# A minibinder meets a DUF3060 domain

The target is a DUF3060 domain-containing protein from the Telluria group.

Target sequence: MAKRLPARPFLLLMLVLGTAQGETRAEGVGPISVDAKTISVGGNGYHRSFPCNGRKLIVEGSDHVITTSGVCSDVEITGAKNQVDVAIAPQGTLDVAGTLHVVRWKSSGEPKQEISGIDNKVTRVR

Starting binder sequence: MKKKLSDEELFEDMLEMMKEYAEEQERNPEDYKGRRRFTPSIAQGFIKLFEEGLPEKAYKGFEEFVKRR

In silico complex, binder last:
């Protein structure tokens, strides 16, 4: 019979028992990468906020809730059920593919839009 | 007569399409340069739709993804 691995009750009390000022990061799994040109979020279930600062934002996977500050040069969203709030450079791009995304975007200009897939809600806001 | 695939059959067909797309992407990297690449995270997104009981939306969503390359 297949069994789950037994739980290990090891408690390594190397923890600093200070009160953390309460940043509870939303639980998510998968790769996040941030470098000088790109913010990339993969996997599923991240609830995060990033300062775009002229970077490309890439959101792949499912069930992410992403907000940004500053302006993203380009935005690419693929997969399912991702919710994204972004500001996009006036000459940037918004590329949405997949299913059931909710994207609220703003720009001081008219970025190029490529929106495809099923049941995506892509809305320009102020 | 309309033939309706079961959820399991839709899932297996979608997985097969994903495998073929990933293999083609690997064989022809220049054809995908500057285009949206297919990644494991993207695959997981469509797979989770099946897990959530939306198999036809998952299948059609991936079909549309493939058409954009």
């Amino acid at each position: 019979m297949a069994k789950r691995l037994p739980a290990r009750p090891f408690l390594l009390l190397m923890l600093v028992l200070g009160t953390a000022q309460g940043e509870t990061r939303a639980e998510g799994v998968g790769p996040i990468s941030v470098d000088a040109k790109t913010i990339s979020v993969g996997g599923n279930g991240y609830h995060r906020s990033f300062p775009c600062n002229g970077r490309k934002l890439i959101v792949e996977g499912s069930d992410h809730v992403i907000t940004t500050s500053g302006v993203c040069s380009d935005v690419e969203i693929t997969g399912a059920k991702n919710q994204v709030d972004v500001a996009i450079a006036p000459q940037g791009t918004l590329d949405v593919a997949g299913t059931l995304h909710v994207v609220r975007w703003k720009s001081s200009g008219e970025p190029k839009q490529e929106i495809s897939g099923i049941d995506n809600k892509v809305t320009r806001v102020r | 007569m309309k033939k309706k695939l079961s959820d399991e059959e839709l899932f297996e067909d979608m997985l097969e399409m994903m495998k073929e797309y990933a293999e083609e992407q690997e064989r022809n990297p220049e054809d995908y340069k500057g285009r949206r690449r297919f990644t494991p995270s993207i695959a997981q997104g469509f797979i989770k739709l099946f897990e959530e009981g939306l198999p036809e939306k998952a299948y059609k969503g991936f079909e549309e993804f493939v058409k954009r390359r």

Every structure and outcome described here reflects how a predictive model sees the interface, and none is a laboratory measurement.

## Helices 2 and 3 against the target's loops

The first step makes the binder mutations K48M+K57R+R68E. K48 in helix 2 lies against target N44 and S62, while K57 in helix 3 hydrogen-bonds through its backbone to target T99 and pairs with D119. R68, in the tail, forms salt bridges with target D95 and E114 and touches S116. The variant underperforms the starting design in silico. The pose shifts: M48 meets target A80, R57 keeps only the salt bridge, and E68 just grazes S116. Reversing a charge beside acidic partners is a plausible cost, though the mutations cannot be judged separately.

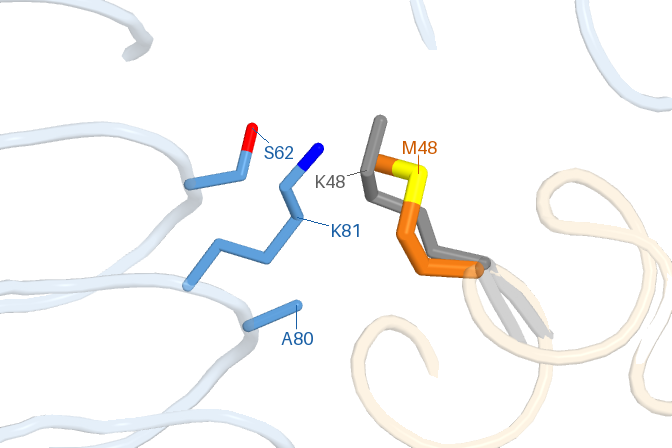
K48M near target S62, A80 and K81, with the old binder laid onto the new pose, the old side chain gray, the new one orange and target residues blue. The close-ups each come from a single predicted structure, whose polar contacts are dashed; the description keeps to bonds found in a majority of the models.

Next, E64D shortens a helix 3 side chain that rests on target G117. It outperforms the starting design by a wide margin in silico and becomes the incumbent, the design on which further mutations are built. D64 keeps that contact and adds hydrogen bonds to target S116 and the backbone of G117. Binder R35 also gains salt bridges with target D95 and E114. With one methylene fewer, the carboxylate probably sits at a better distance from the loop's hydrogen-bond donors.

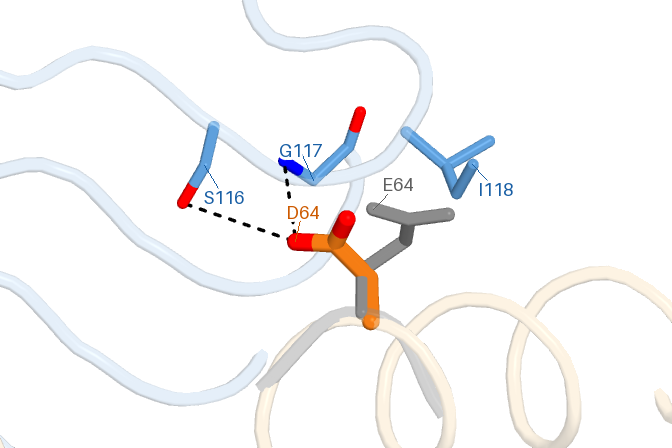
E64D beside target S116, G117 and I118.

In E24D+G45A+L54Y, binder E24 in helix 1 starts with no lasting target contact. G45 in helix 2 only brushes target G61, S62 and A80, and L54, in the following loop, brushes L100. In silico the combination outperforms the incumbent, and all three mutations carry forward. A45 settles against target G61, S62 and G79, whereas D24 and Y54 make no steady contact. A methyl group could both fill a small gap and stabilize the helix, which makes alanine the likeliest contributor, but the step does not isolate it.

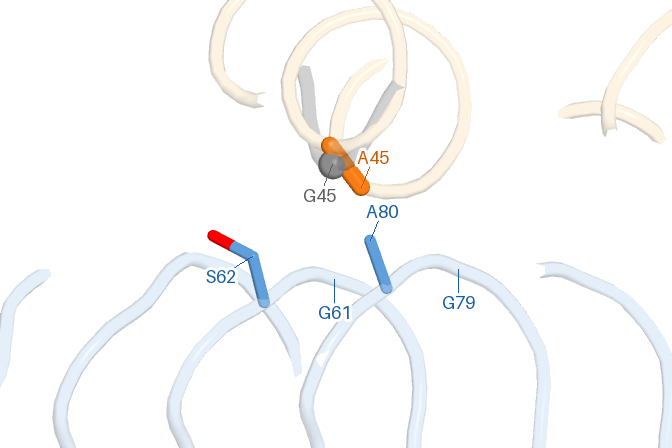
G45A among target G61, S62, G79 and A80.

I42V+K48M+L49S alters three helix 2 residues. I42 lies on target E60 and T78, K48 now pairs with target D63, and L49 sits against A80, K81 and T99. The result underperforms heavily in silico, so the incumbent stays. V42 keeps the same partners, but M48 loses the salt bridge and S49 makes only glancing contact with target A80 and L100. Giving up a charge pair and a nonpolar anchor together probably explains the drop, in unknown proportions.

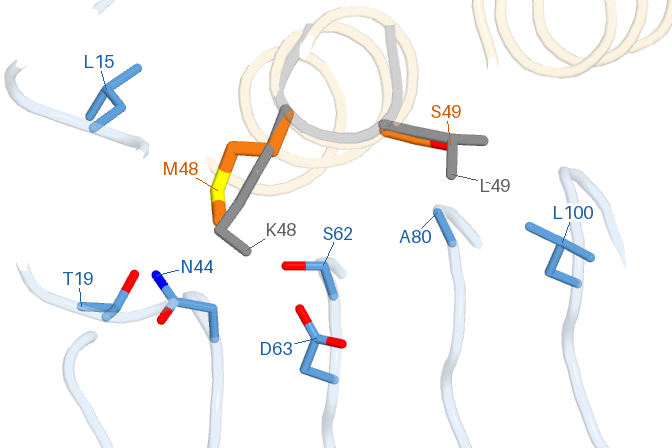
L49S+K48M near target N44, S62, D63, A80 and L100, with the old binder laid onto the new pose.

K60L replaces a helix 3 lysine that leans on target I118. This variant outperforms the incumbent in silico and takes its place. L60 touches the same residue, and leucine presumably suits that exposed isoleucine better than a flexible, charged chain does. The binder's arginine loop, before helix 2, also rearranges: R35 takes over target D95 from R36, and R37 pairs with target E60.

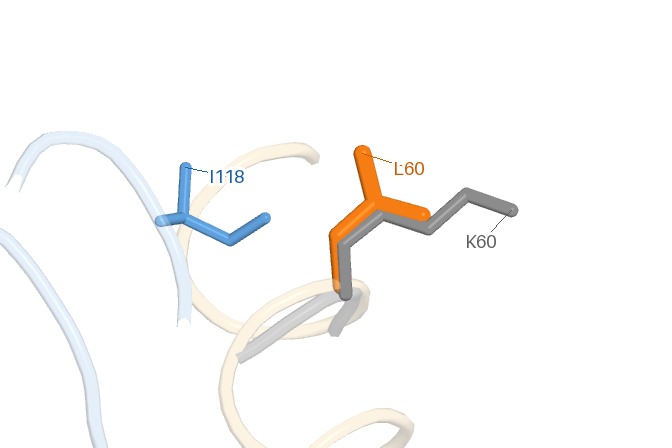
K60L next to target I118.

The following step, A45V, enlarges the side chain facing target G61, S62 and G79. In silico it underperforms severely, and the model cannot place the binder with confidence. There are thus no new contacts to read, but valine's branched side chain is probably too bulky so close to the target's backbone.

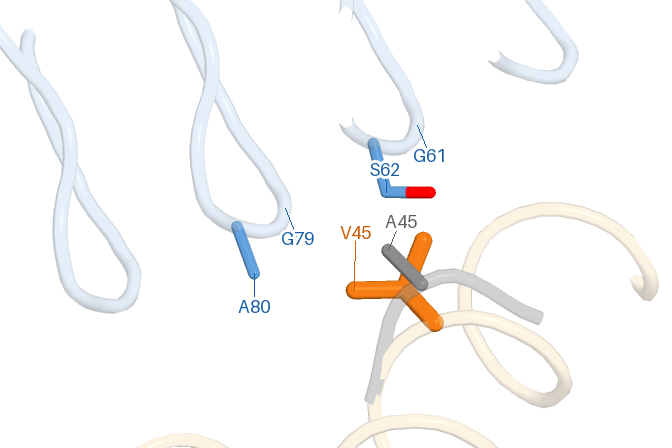
A45V with target G61, S62, G79 and A80.

L60I exchanges the binder's leucine on target I118 for its isomer. It underperforms the incumbent in silico. I60 still reaches I118, but the pose shifts, and binder R35 and R37 lose their salt bridges while R36 turns to target E76. Hydrophobicity alone seems insufficient here, perhaps because isoleucine branches next to the backbone and fits a helix less comfortably.

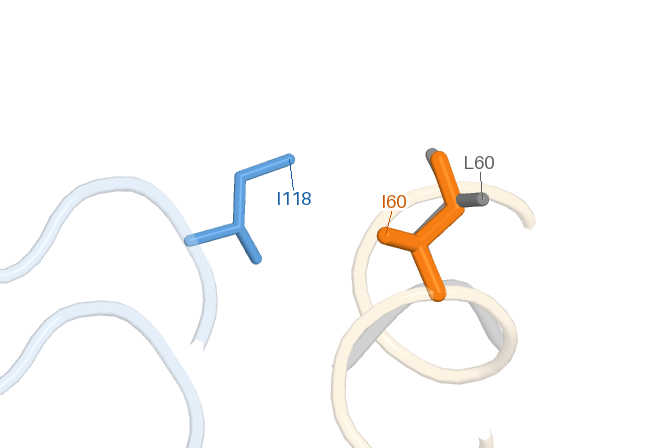
L60I alongside target I118.

With F46Q, the residue in question is a helix 2 phenylalanine covering target G79 and G98. The variant underperforms by a large margin in silico. Q46 finds no stable partner, and the binder moves. Glycines leave the target's backbone exposed as a flat surface, which likely favors an aromatic ring over a mobile polar amide.

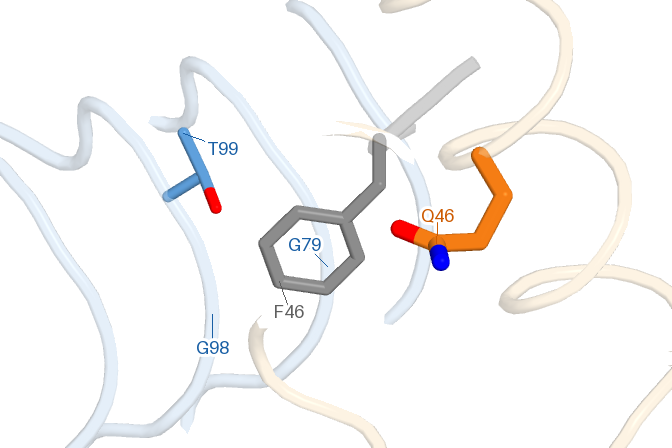
F46Q near target G79, G98 and T99.

## Helix 1 and the face of helix 2

D7I changes a helix 1 residue that has no persistent contact with the target. In silico, the incumbent outperforms it. I7 makes no contact either, yet the pose shifts and binder R35 and R37 lose their salt bridges to target D95 and E60. Nothing local explains the result. Since unrelated mutations disturb these same bridges, their loss says little about any particular site.

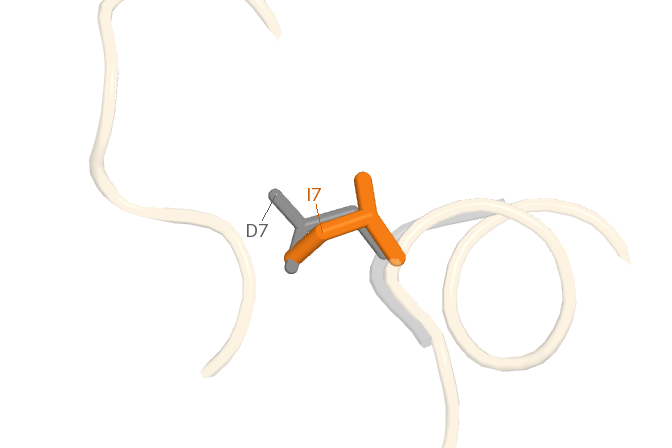
D7I, with the old binder laid onto the new pose and no target residue close enough to be drawn.

A45L returns to the binder's alanine against target G61, S62 and G79. This mutation underperforms sharply in silico, leaving no reliable pose. Leucine is well suited to helices, so size appears to matter more here than helical preference.

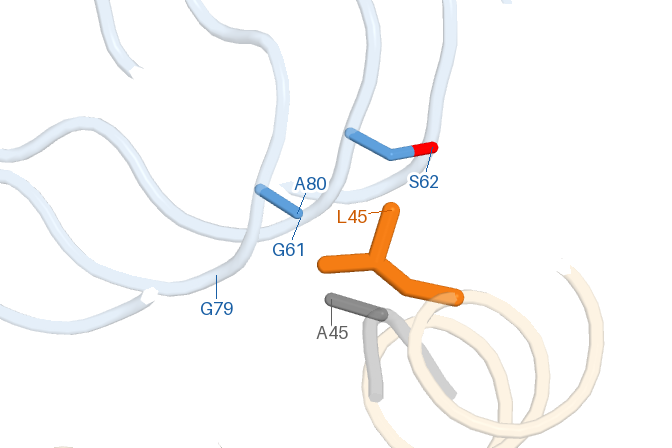
A45L with target G61, S62, G79 and A80.

G34N+A45N+F50I changes that alanine along with binder G34, a loop residue skimming target E76, and F50, which has no steady target contact in helix 2. The trio greatly underperforms the incumbent in silico. Again no trustworthy placement emerges. Crowding by N45 would match the valine and leucine results, although the other mutations may contribute.

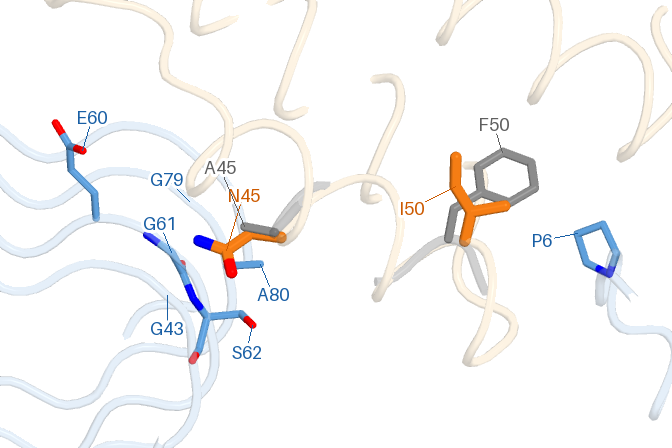
A45N+F50I near target E60, G61, S62, G79 and A80, with the variant laid onto the earlier design's pose.

A45M puts a long, unbranched side chain where alanine meets target G61, S62 and G79. It underperforms just as decisively in silico, and the binder's position is uncertain. Flexibility does not seem to compensate for volume, which suggests that the space holds little more than a methyl group.

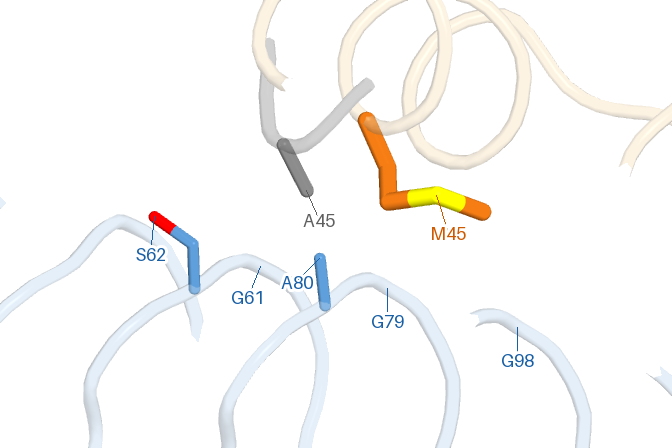
A45M with target G61, S62, G79, A80 and G98.

One turn along helix 2, L49I swaps the leucine lying on target A80, K81 and T99. In silico, the variant underperforms by a long way. I49 retains those partners, and the usual loss of the binder's R35 and R37 bridges hardly accounts for so large an effect. The site may need leucine's particular reach and branching, which neither isoleucine nor serine supplies.

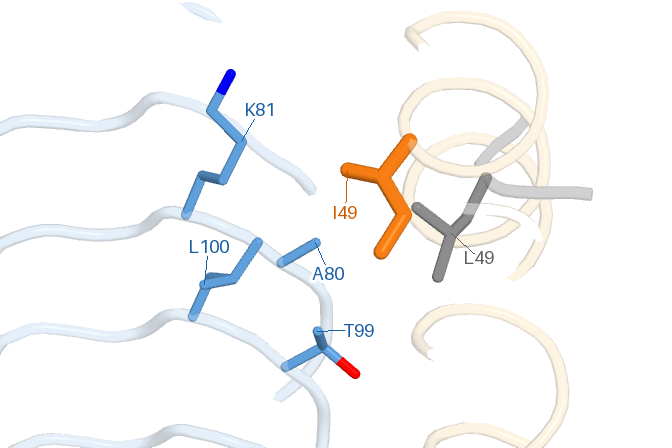
L49I against target A80, K81, T99 and L100.

## Polar contacts and the arginine loop

F46Q+E52R+D64G spans helices 2 and 3. F46 covers target G79 and G98, E52 pairs with target K81 while lying near the like-charged D63, and D64 hydrogen-bonds to target S116 and G117. The incumbent far outperforms this combination in silico. In the shifted pose, Q46 makes only faint contact and G64 keeps just a backbone hydrogen bond to S116. R52 pairs with D63 but now faces the positive K81, trading one repulsion for another. F46Q is costly alone, so the effects of the other two remain unclear.

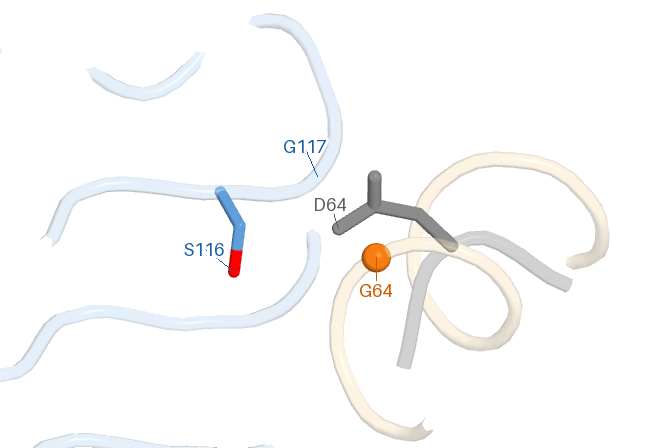
D64G beside target S116 and G117.

S41D concerns a serine early in helix 2 that touches target G42 and E60 and hydrogen-bonds to the backbone of G43. It underperforms markedly in silico. D41 preserves the hydrogen bond and the G42 contact, but brings a negative charge close to target E60. Repulsion is the likely cause, and binder R37 also loses its bridge to that glutamate.

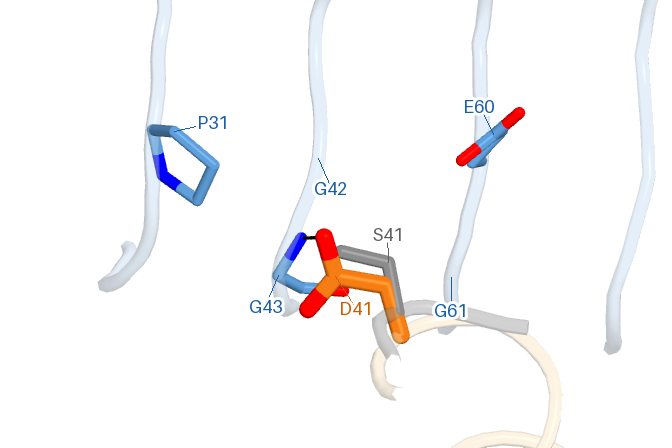
S41D near target G42, G43, E60 and G61.

G34N, now by itself, replaces the loop glycine that skims target E76. The mutation underperforms in silico, though less than the combination that contained it. N34 has no regular partner, and binder R35 and R37 again give up their bridges. The loop may benefit from glycine's backbone freedom, but the contacts do not establish this.

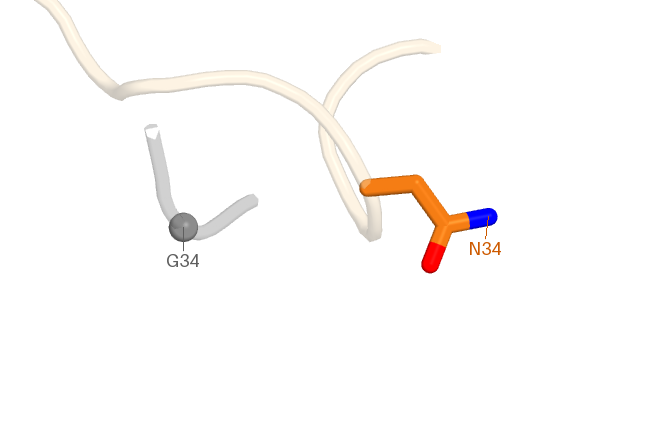
G34N, with the old binder laid onto the new pose and no target residue near enough to be shown.

I42T makes a polar substitution in helix 2, where isoleucine lies across target E60 and T78. In silico it underperforms the incumbent substantially. T42 gains a hydrogen bond to T78 but loses the nonpolar contact. That bond probably cannot repay the loss of a snug fit against the carbon atoms of these strand residues.

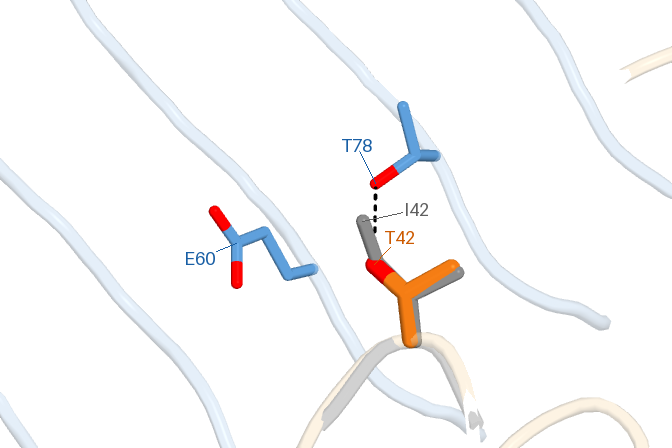
I42T with target E60 and T78.

R37H changes the binder's loop arginine that pairs with target E60. The variant underperforms in silico, and the incumbent is retained. H37 makes no sustained contact, and binder R36 replaces R35 at target D95. Shorter and mostly uncharged at neutral pH, histidine is probably a poor substitute for reaching the glutamate.

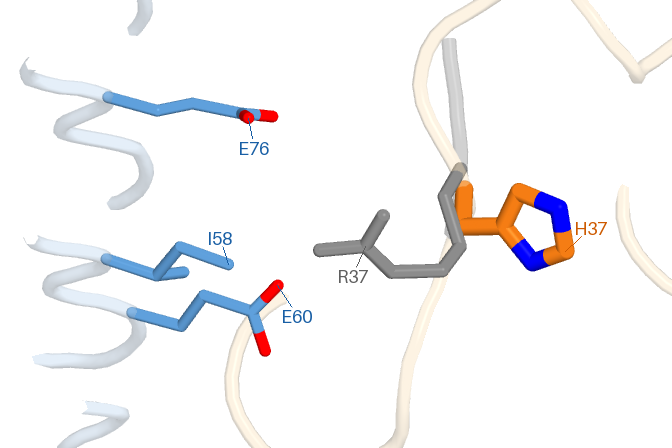
R37H near target I58, E60 and E76.

## The interface as a whole

The best design carries E24D+G45A+L54Y+K60L+E64D. It far outperforms the starting design in silico, and its interface is predicted with confidence.

Final binder sequence: MKKKLSDEELFEDMLEMMKEYAEDQERNPEDYKGRRRFTPSIAQAFIKLFEEGYPEKAYLGFEDFVKRR

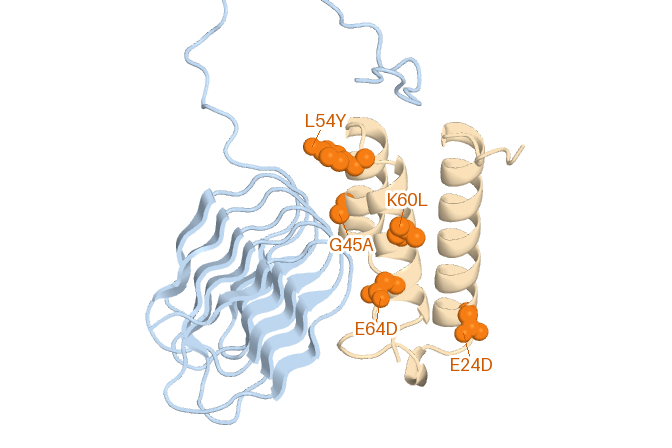
The whole final complex, with the target pale blue, the binder pale orange and side chains that differ from the start as orange spheres.

The predictions favor a helix 2 that fits closely against the target's glycine-rich loops. They prefer alanine at binder position 45, facing target G61, S62 and G79, where every larger residue tried leaves the pose uncertain. Around it, binder I42 covers target E60 and T78, F46 covers G79 and G98, and L49 covers A80, K81 and T99. Polar replacements at these nonpolar sites fare poorly, as does isoleucine at 49.

On helix 3, the predictions favor leucine at binder position 60 against target I118, and a short carboxylate at 64 to accept hydrogen bonds from target S116 and G117. At both sites, a closely related side chain does less well.

Around the edges, modelled binding draws on positive binder residues: R35 at target D95 and E114, R37 at E60, K48 at D63 and K57 at D119, although the loop arginines change partners readily. Binder position 41 does better with a small, neutral serine. What the predictions most clearly advise against is an acid beside target E60, added bulk at binder position 45, and the loss of nonpolar contact along helix 2.